Q: A loop phenylalanine, with an acidic residue on either side, stands out at this site on Protease B inhibitor 2 from Saccharomycetaceae. The binder is a nanobody, and both chains are numbered sequentially.

The target is: MTKNFIVTLKKNTPDVEAKKFLDSVHHAGGSIVHEFDIIKGYTIKVPDVLHLNKLKEKHNDVIENVEEDKEVHTN

The starting binder is: EVQLVESGGGLVQPGRSLTLSCAASGSIYSSTAMGWYRQAPGKQRELVAAILSGVTKYADSVKGRFTISRDNAKNSIYLQMNSLRPEDTALYYCARIARGGEGENYWGQGTQVTVSS

Here is the predicted structure of the unmutated complex.
Amino acid sequence: MTKNFIVTLKKNTPDVEAKKFLDSVHHAGGSIVHEFDIIKGYTIKVPDVLHLNKLKEKHNDVIENVEEDKEVHTN
Amino acid sequence: EVQLVESGGGLVQPGRSLTLSCAASGSIYSSTAMGWYRQAPGKQRELVAAILSGVTKYADSVKGRFTISRDNAKNSIYLQMNSLRPEDTALYYCARIARGGEGENYWGQGTQVTVSS
Repeated sequence: MTKNFIVTLKKNTPDVEAKKFLDSVHHAGGSIVHEFDIIKGYTIKVPDVLHLNKLKEKHNDVIENVEEDKEVHTN
Repeated sequence: EVQLVESGGGLVQPGRSLTLSCAASGSIYSSTAMGWYRQAPGKQRELVAAILSGVTKYADSVKGRFTISRDNAKNSIYLQMNSLRPEDTALYYCARIARGGEGENYWGQGTQVTVSS
């Protein structure tokens, strides 16, 4: 059961570290649904909350906030 | 369809405060970046403040004076403007900020803020 989450990165996160996060999302079986330019962040789709929690642990030093995306364009 | 309606603009004296509101209808969700822009006569529209999922960004000229907030229950965002200056005079627009690849922002009609003695 996949879920979408909004993940924002810390203001000064280097592009290299942001790419490592995106690669980790893909390695966890997830995908990037949206990318935000105005505030560095992504909507990601992950298989479940356990995969999300591992991503949060691995990338704790670059993640600013994680929030579950309310159902947007699920159809 | 998304509709954005701004309110709360007006004429105020320098040093006073004003709160702008933007009510959204339609599909405004937590995954959507929202913001306030302003345009003074003869100038380009500029970002004032943006909010995404509790994280905020401000133009340097308003940092410490303006605060953006979001109330998902009311499907609304707000701009608290303190210590207003004449140079804050502008038409203020609420925006649904486009994500990468989405094209243009969605804009409201604007609400006028005039700061004058």

What kind of evidence is there?

A: All structures and outcomes here are computed predictions, not laboratory measurements.

Q: The first mutant changes binder tyrosine 29 to proline and serine 30 to lysine, in CDR1. Tyr29 rests against target Glu71, and Ser30 hydrogen-bonds to the target's Lys70 backbone. What happens?

A: It ranks lower than the start, with no reliable placement on the target. Proline may distort the loop, but either change could be responsible.

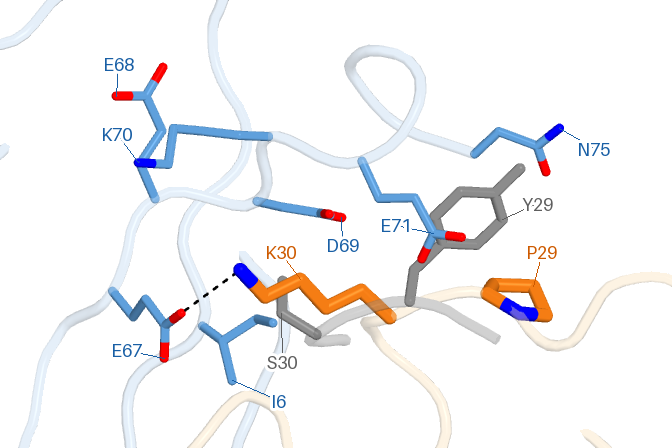
Tyrosine 29 to proline and serine 30 to lysine near target Lys70 and Glu71, with old side chains gray, new ones orange and target residues blue. Throughout, dashed lines are the polar contacts of just the one model drawn; the discussion ignores those that don't recur across predictions.

Q: What about serine 30 to glutamine with serine 31 to phenylalanine? Ser31 touches target Ile6 and hydrogen-bonds to Asp69.

A: It scores about level, so the start stays. Gln30 bonds backbone to backbone with target Lys70 and touches Val72, while Phe31 meets target Ile6 and Glu67. New packing may offset the lost Asp69 bonds.

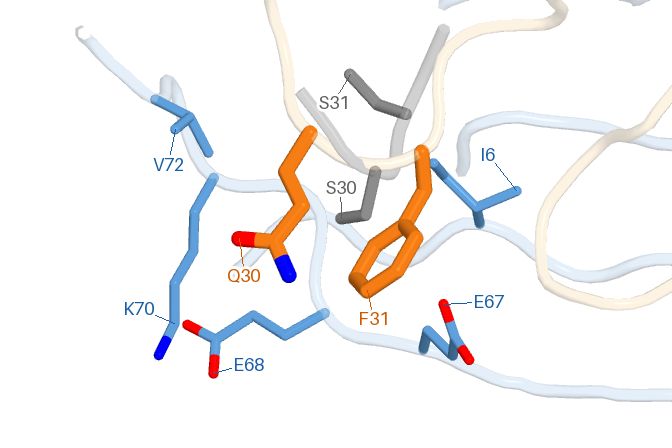
Serine 30 to glutamine and serine 31 to phenylalanine near target Ile6 and Val72, with the old binder overlaid on the new pose.

Q: And glycine 100 to glutamate with glycine 101 to serine, in CDR3? Gly100 shares a backbone hydrogen bond with target Glu35, and Gly101 has no lasting contact.

A: Computed binding goes down, and the pose is uncertain. The new acid may repel target Glu35.

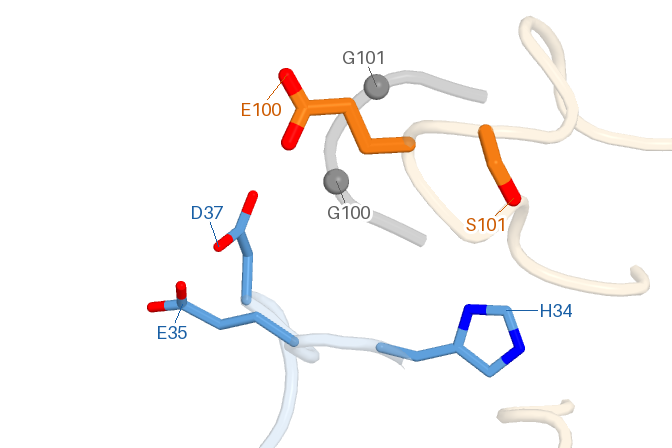
Glycine 100 to glutamate and glycine 101 to serine, overlaid on the earlier pose near target Glu35 and Asp37.

Q: What does alanine 33 to leucine do? Ala33 only grazes target Ile38.

A: It ranks higher and becomes the best design so far. Leu33 reaches target Phe36, the pose shifts, and CDR1 rearranges its hydrogen bonds. The longer hydrophobic side chain probably fills space that alanine leaves empty.

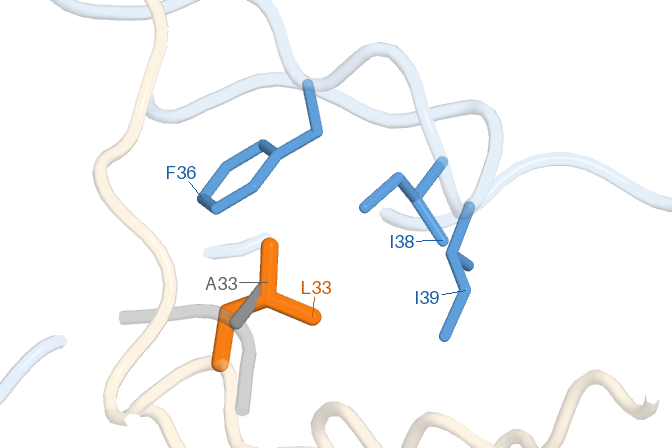
Alanine 33 to leucine beside target Phe36, Ile38 and Ile39.

Q: With Leu33 kept, how about arginine 96 to serine and glycine 100 to aspartate? Arg96 forms a salt bridge with target Glu71, and Gly100 still bonds to target Glu35.

A: This mutant scores far below the best design so far and has no dependable pose. Removing a positive charge while adding a negative one probably suits this acidic surface badly.

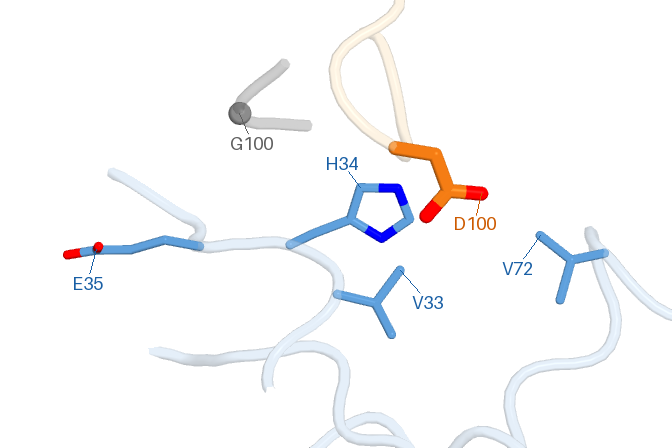
Glycine 100 to aspartate, overlaid on the earlier pose near target His34 and Glu35.

Q: And arginine 99 to tyrosine with glycine 100 to lysine? Arg99 lies against target His34 and Phe36, hydrogen-bonds to His34 and Thr43, and forms salt bridges with Asp69 and Glu71.

A: Computed binding goes up, and both changes are kept. In a shifted pose, Tyr99 lies against target His34 and Phe36. Lys100 retains the backbone bond to target Glu35 and adds packing and a salt bridge there. Aromatic contact and charge pairing may both help.

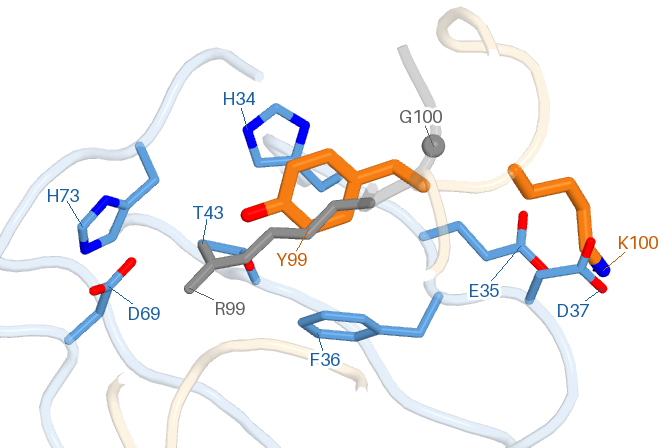
Arginine 99 to tyrosine and glycine 100 to lysine beside target His34, Glu35 and Phe36.

Q: What of serine 30 to asparagine with serine 53 to aspartate? Ser30 now brushes target Glu67, while Ser53, in CDR2, hydrogen-bonds to target Asn65 and Glu67.

A: It is a poorer predicted binder. Asn30 gains bonds to the target backbone, but Asp53 loses serine's bonds and sits near target Glu67. Repulsion between those acids may outweigh the gains.

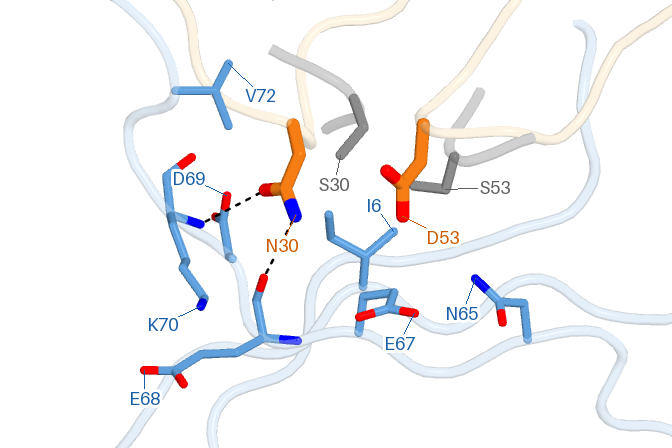
Serine 30 to asparagine and serine 53 to aspartate near target Asn65, Glu67 and Lys70.

Q: How does lysine 100 to asparagine fare alone? Lys100 meets target Glu35 through backbone, packing and charge.

A: It ranks lower. Asn100 preserves the backbone bond and packing but not the salt bridge, which suggests that the positive charge matters.

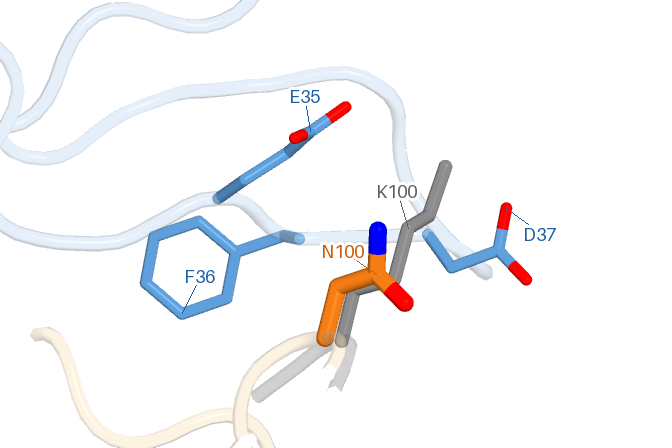
Lysine 100 to asparagine beside target Glu35 and Asp37.

Q: And leucine 52 to tyrosine with isoleucine 97 to lysine? Leu52 nestles among target Ile6, Thr8, Phe36 and Ile39, and Ile97 touches target Ile38.

A: By the model, it is far less likely to bind, and no clear pose emerges. Tyrosine may crowd the patch, or lysine may bring charge against a hydrophobic surface.

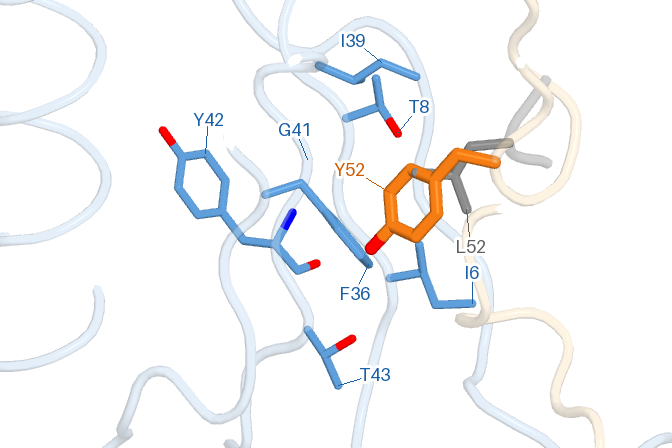
Leucine 52 to tyrosine among target Ile6, Thr8, Phe36 and Ile39.

Q: What about tyrosine 29 to phenylalanine with tyrosine 99 to arginine? Tyr29 touches target Glu71 and His73, and Tyr99 covers target His34 and Phe36.

A: It scores below the best design so far. Arg99 touches the same pair, but Phe29 has no stable contact and binder Glu102 loses its hydrogen bond to target His34. Either change could explain the drop.

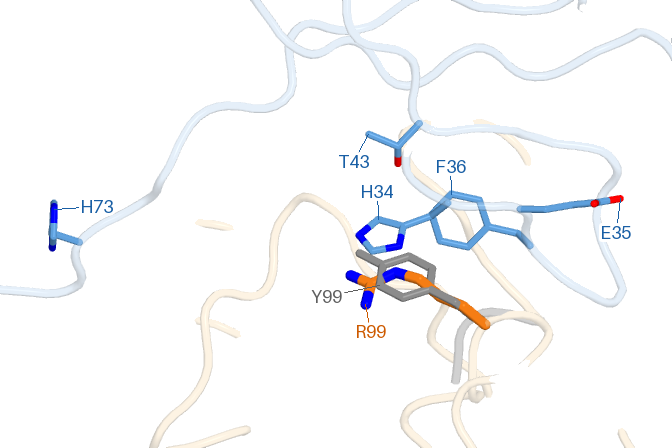
Tyrosine 99 to arginine beside target His34 and Phe36.

Q: And leucine 33 to valine with tyrosine 99 to serine? Leu33 now spans target Phe36, Asp37 and Ile39, sharing Phe36 with binder Tyr99.

A: Computed binding goes down sharply. Each smaller side chain reaches only target Phe36, so thinner packing around this loop is the likely cause.

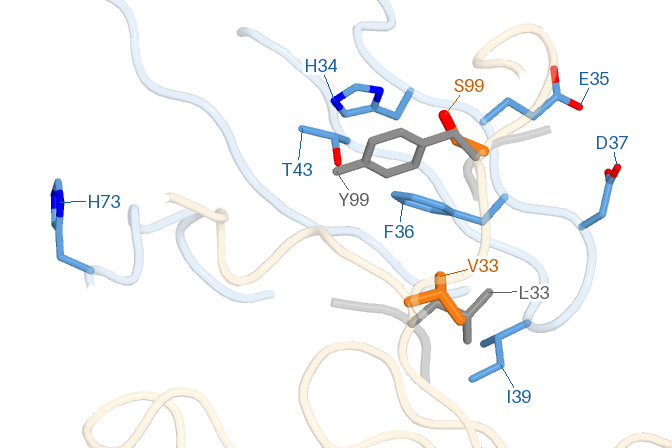
Leucine 33 to valine and tyrosine 99 to serine around target His34, Phe36 and Ile39.

Q: What comes of tyrosine 29 to valine with threonine 32 to tryptophan? Tyr29 touches target Glu71 and His73, while Thr32 has no consistent partner.

A: This is a better predicted binder, and both changes carry forward. Val29 makes no lasting contact, but Trp32 hydrogen-bonds to target Glu71, as binder Ile28 and Ser31 now do. That network may explain the gain, though neither change is tested alone.

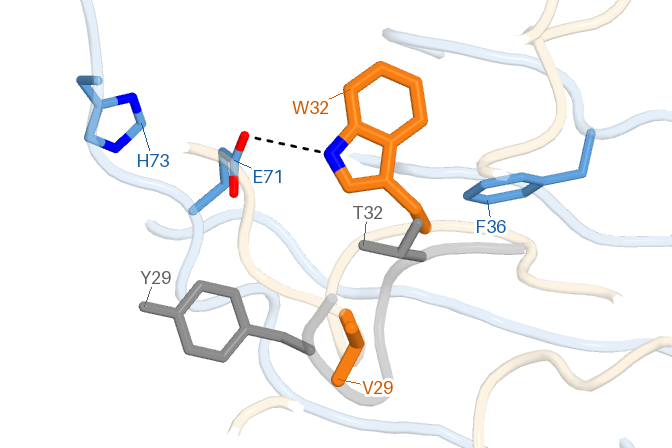
Tyrosine 29 to valine and threonine 32 to tryptophan near target Glu71 and His73.

Q: From there, how about serine 30 to arginine with glycine 54 to tyrosine? Ser30 skims target Ile6 and Glu67, and Gly54 hardly reaches target Asn65.

A: It ranks lower. Arg30 forms a salt bridge with target Glu67 but approaches the target's positive Lys70, and Tyr54 adds little contact. Repulsion and lost backbone bonds from binder Ile28 and Ser53 may outweigh the bridge.

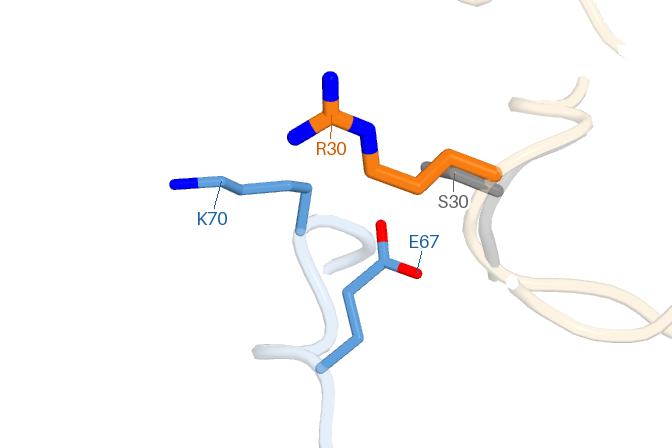
Serine 30 to arginine near target Glu67 and Lys70.

Q: And leucine 33 to tryptophan with leucine 52 to phenylalanine? Leu33 lines target Phe36 through Ile39, and Leu52 contacts target Ile6, Thr8, Phe36 and Ile39.

A: It ranks far lower, without a trustworthy pose. The rings are probably too bulky where the leucines fit.

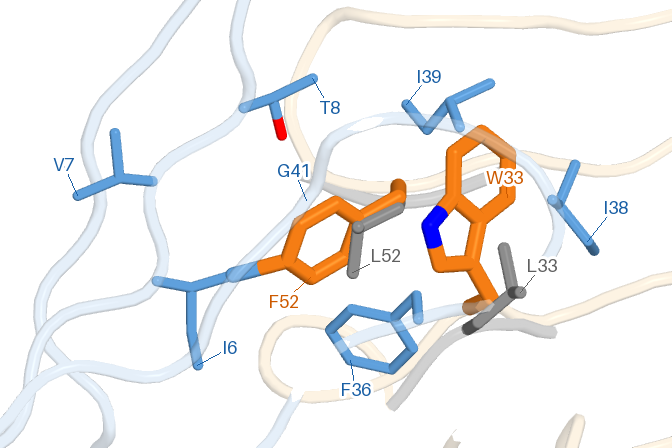
Leucine 33 to tryptophan and leucine 52 to phenylalanine around target Phe36 and Ile39.

Q: What if leucine 52 to phenylalanine, in that same patch, comes with lysine 100 to serine, replacing the partner of target Glu35?

A: The mutant is a much poorer predicted binder, and its placement is unresolved. Crowding and the missing salt bridge could both contribute.

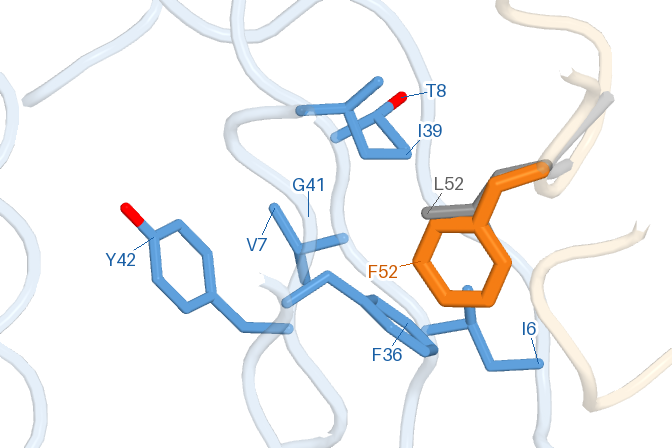
Leucine 52 to phenylalanine among target Ile6, Thr8, Phe36 and Ile39.

Q: How about leucine 33 to lysine with glutamate 102 to serine? Leu33 lines the target's Phe36 loop, and Glu102 hydrogen-bonds to target His34.

A: Computed binding goes down steeply. Lys33 touches target Phe36 and bonds to the Asp37 backbone but loses Ile38 and Ile39, while Ser102 has no regular partner. One new polar bond probably cannot repay those losses.

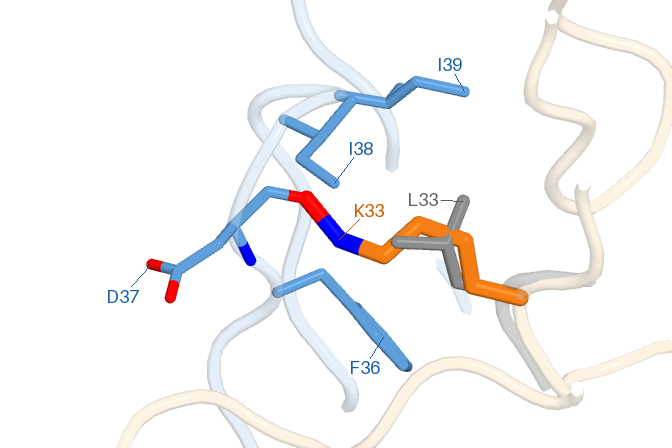
Leucine 33 to lysine beside target Phe36, Asp37, Ile38 and Ile39.

Q: And serine 31 to threonine with tyrosine 99 to arginine? Ser31 hydrogen-bonds to target Asp69 and the Glu71 backbone, and Tyr99 rests on target His34 and Phe36.

A: It scores far below the best design so far. Thr31 merely touches target Asp69. Arg99 keeps tyrosine's partners and bonds to target His34, which loses its bond to binder Glu102. Threonine's extra methyl may disrupt the CDR1 bonds, though its share is uncertain.

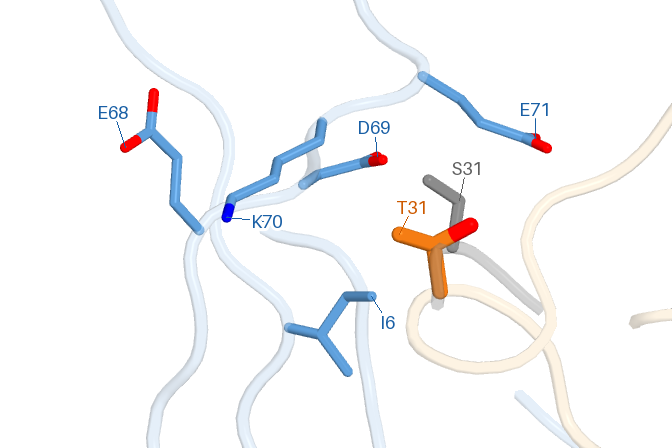
Serine 31 to threonine near target Asp69 and Glu71.

Q: Which design is best overall?

A: The one carrying Val29, Trp32, Leu33, Tyr99 and Lys100, which ranks far higher than the start.

Its sequence is: EVQLVESGGGLVQPGRSLTLSCAASGSIVSSWLMGWYRQAPGKQRELVAAILSGVTKYADSVKGRFTISRDNAKNSIYLQMNSLRPEDTALYYCARIAYKGEGENYWGQGTQVTVSS

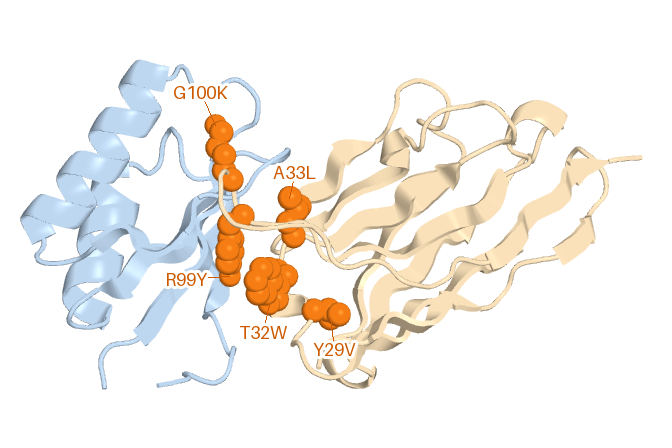
The final complex, with the target pale blue, the binder pale orange and side chains that differ from the start as orange spheres.

Q: What does this target want from a binder?

A: The predictions favor a fitted hydrophobic center, with binder Leu33 and Leu52 against target Phe36 and Ile39, and binder Leu47 and Ile97 against target Ile38. Beside it, they favor binder Tyr99 over target His34 and Phe36, binder Glu102 bonding to that histidine, and a positive residue at binder position 100 facing target Glu35. Hydrogen bonds complete the rim, from binder Ser31 and Trp32 to the target's Asp69 to Glu71 stretch, and from binder Ser53 to target Asn65.

The evidence is cleanest for binder Leu33 and Lys100, since the other changes come in pairs. With that caution, the predictions favor avoiding aromatic rings at binder positions 33 and 52, small or charged side chains at 33 and 99, and acids at 53 and 100.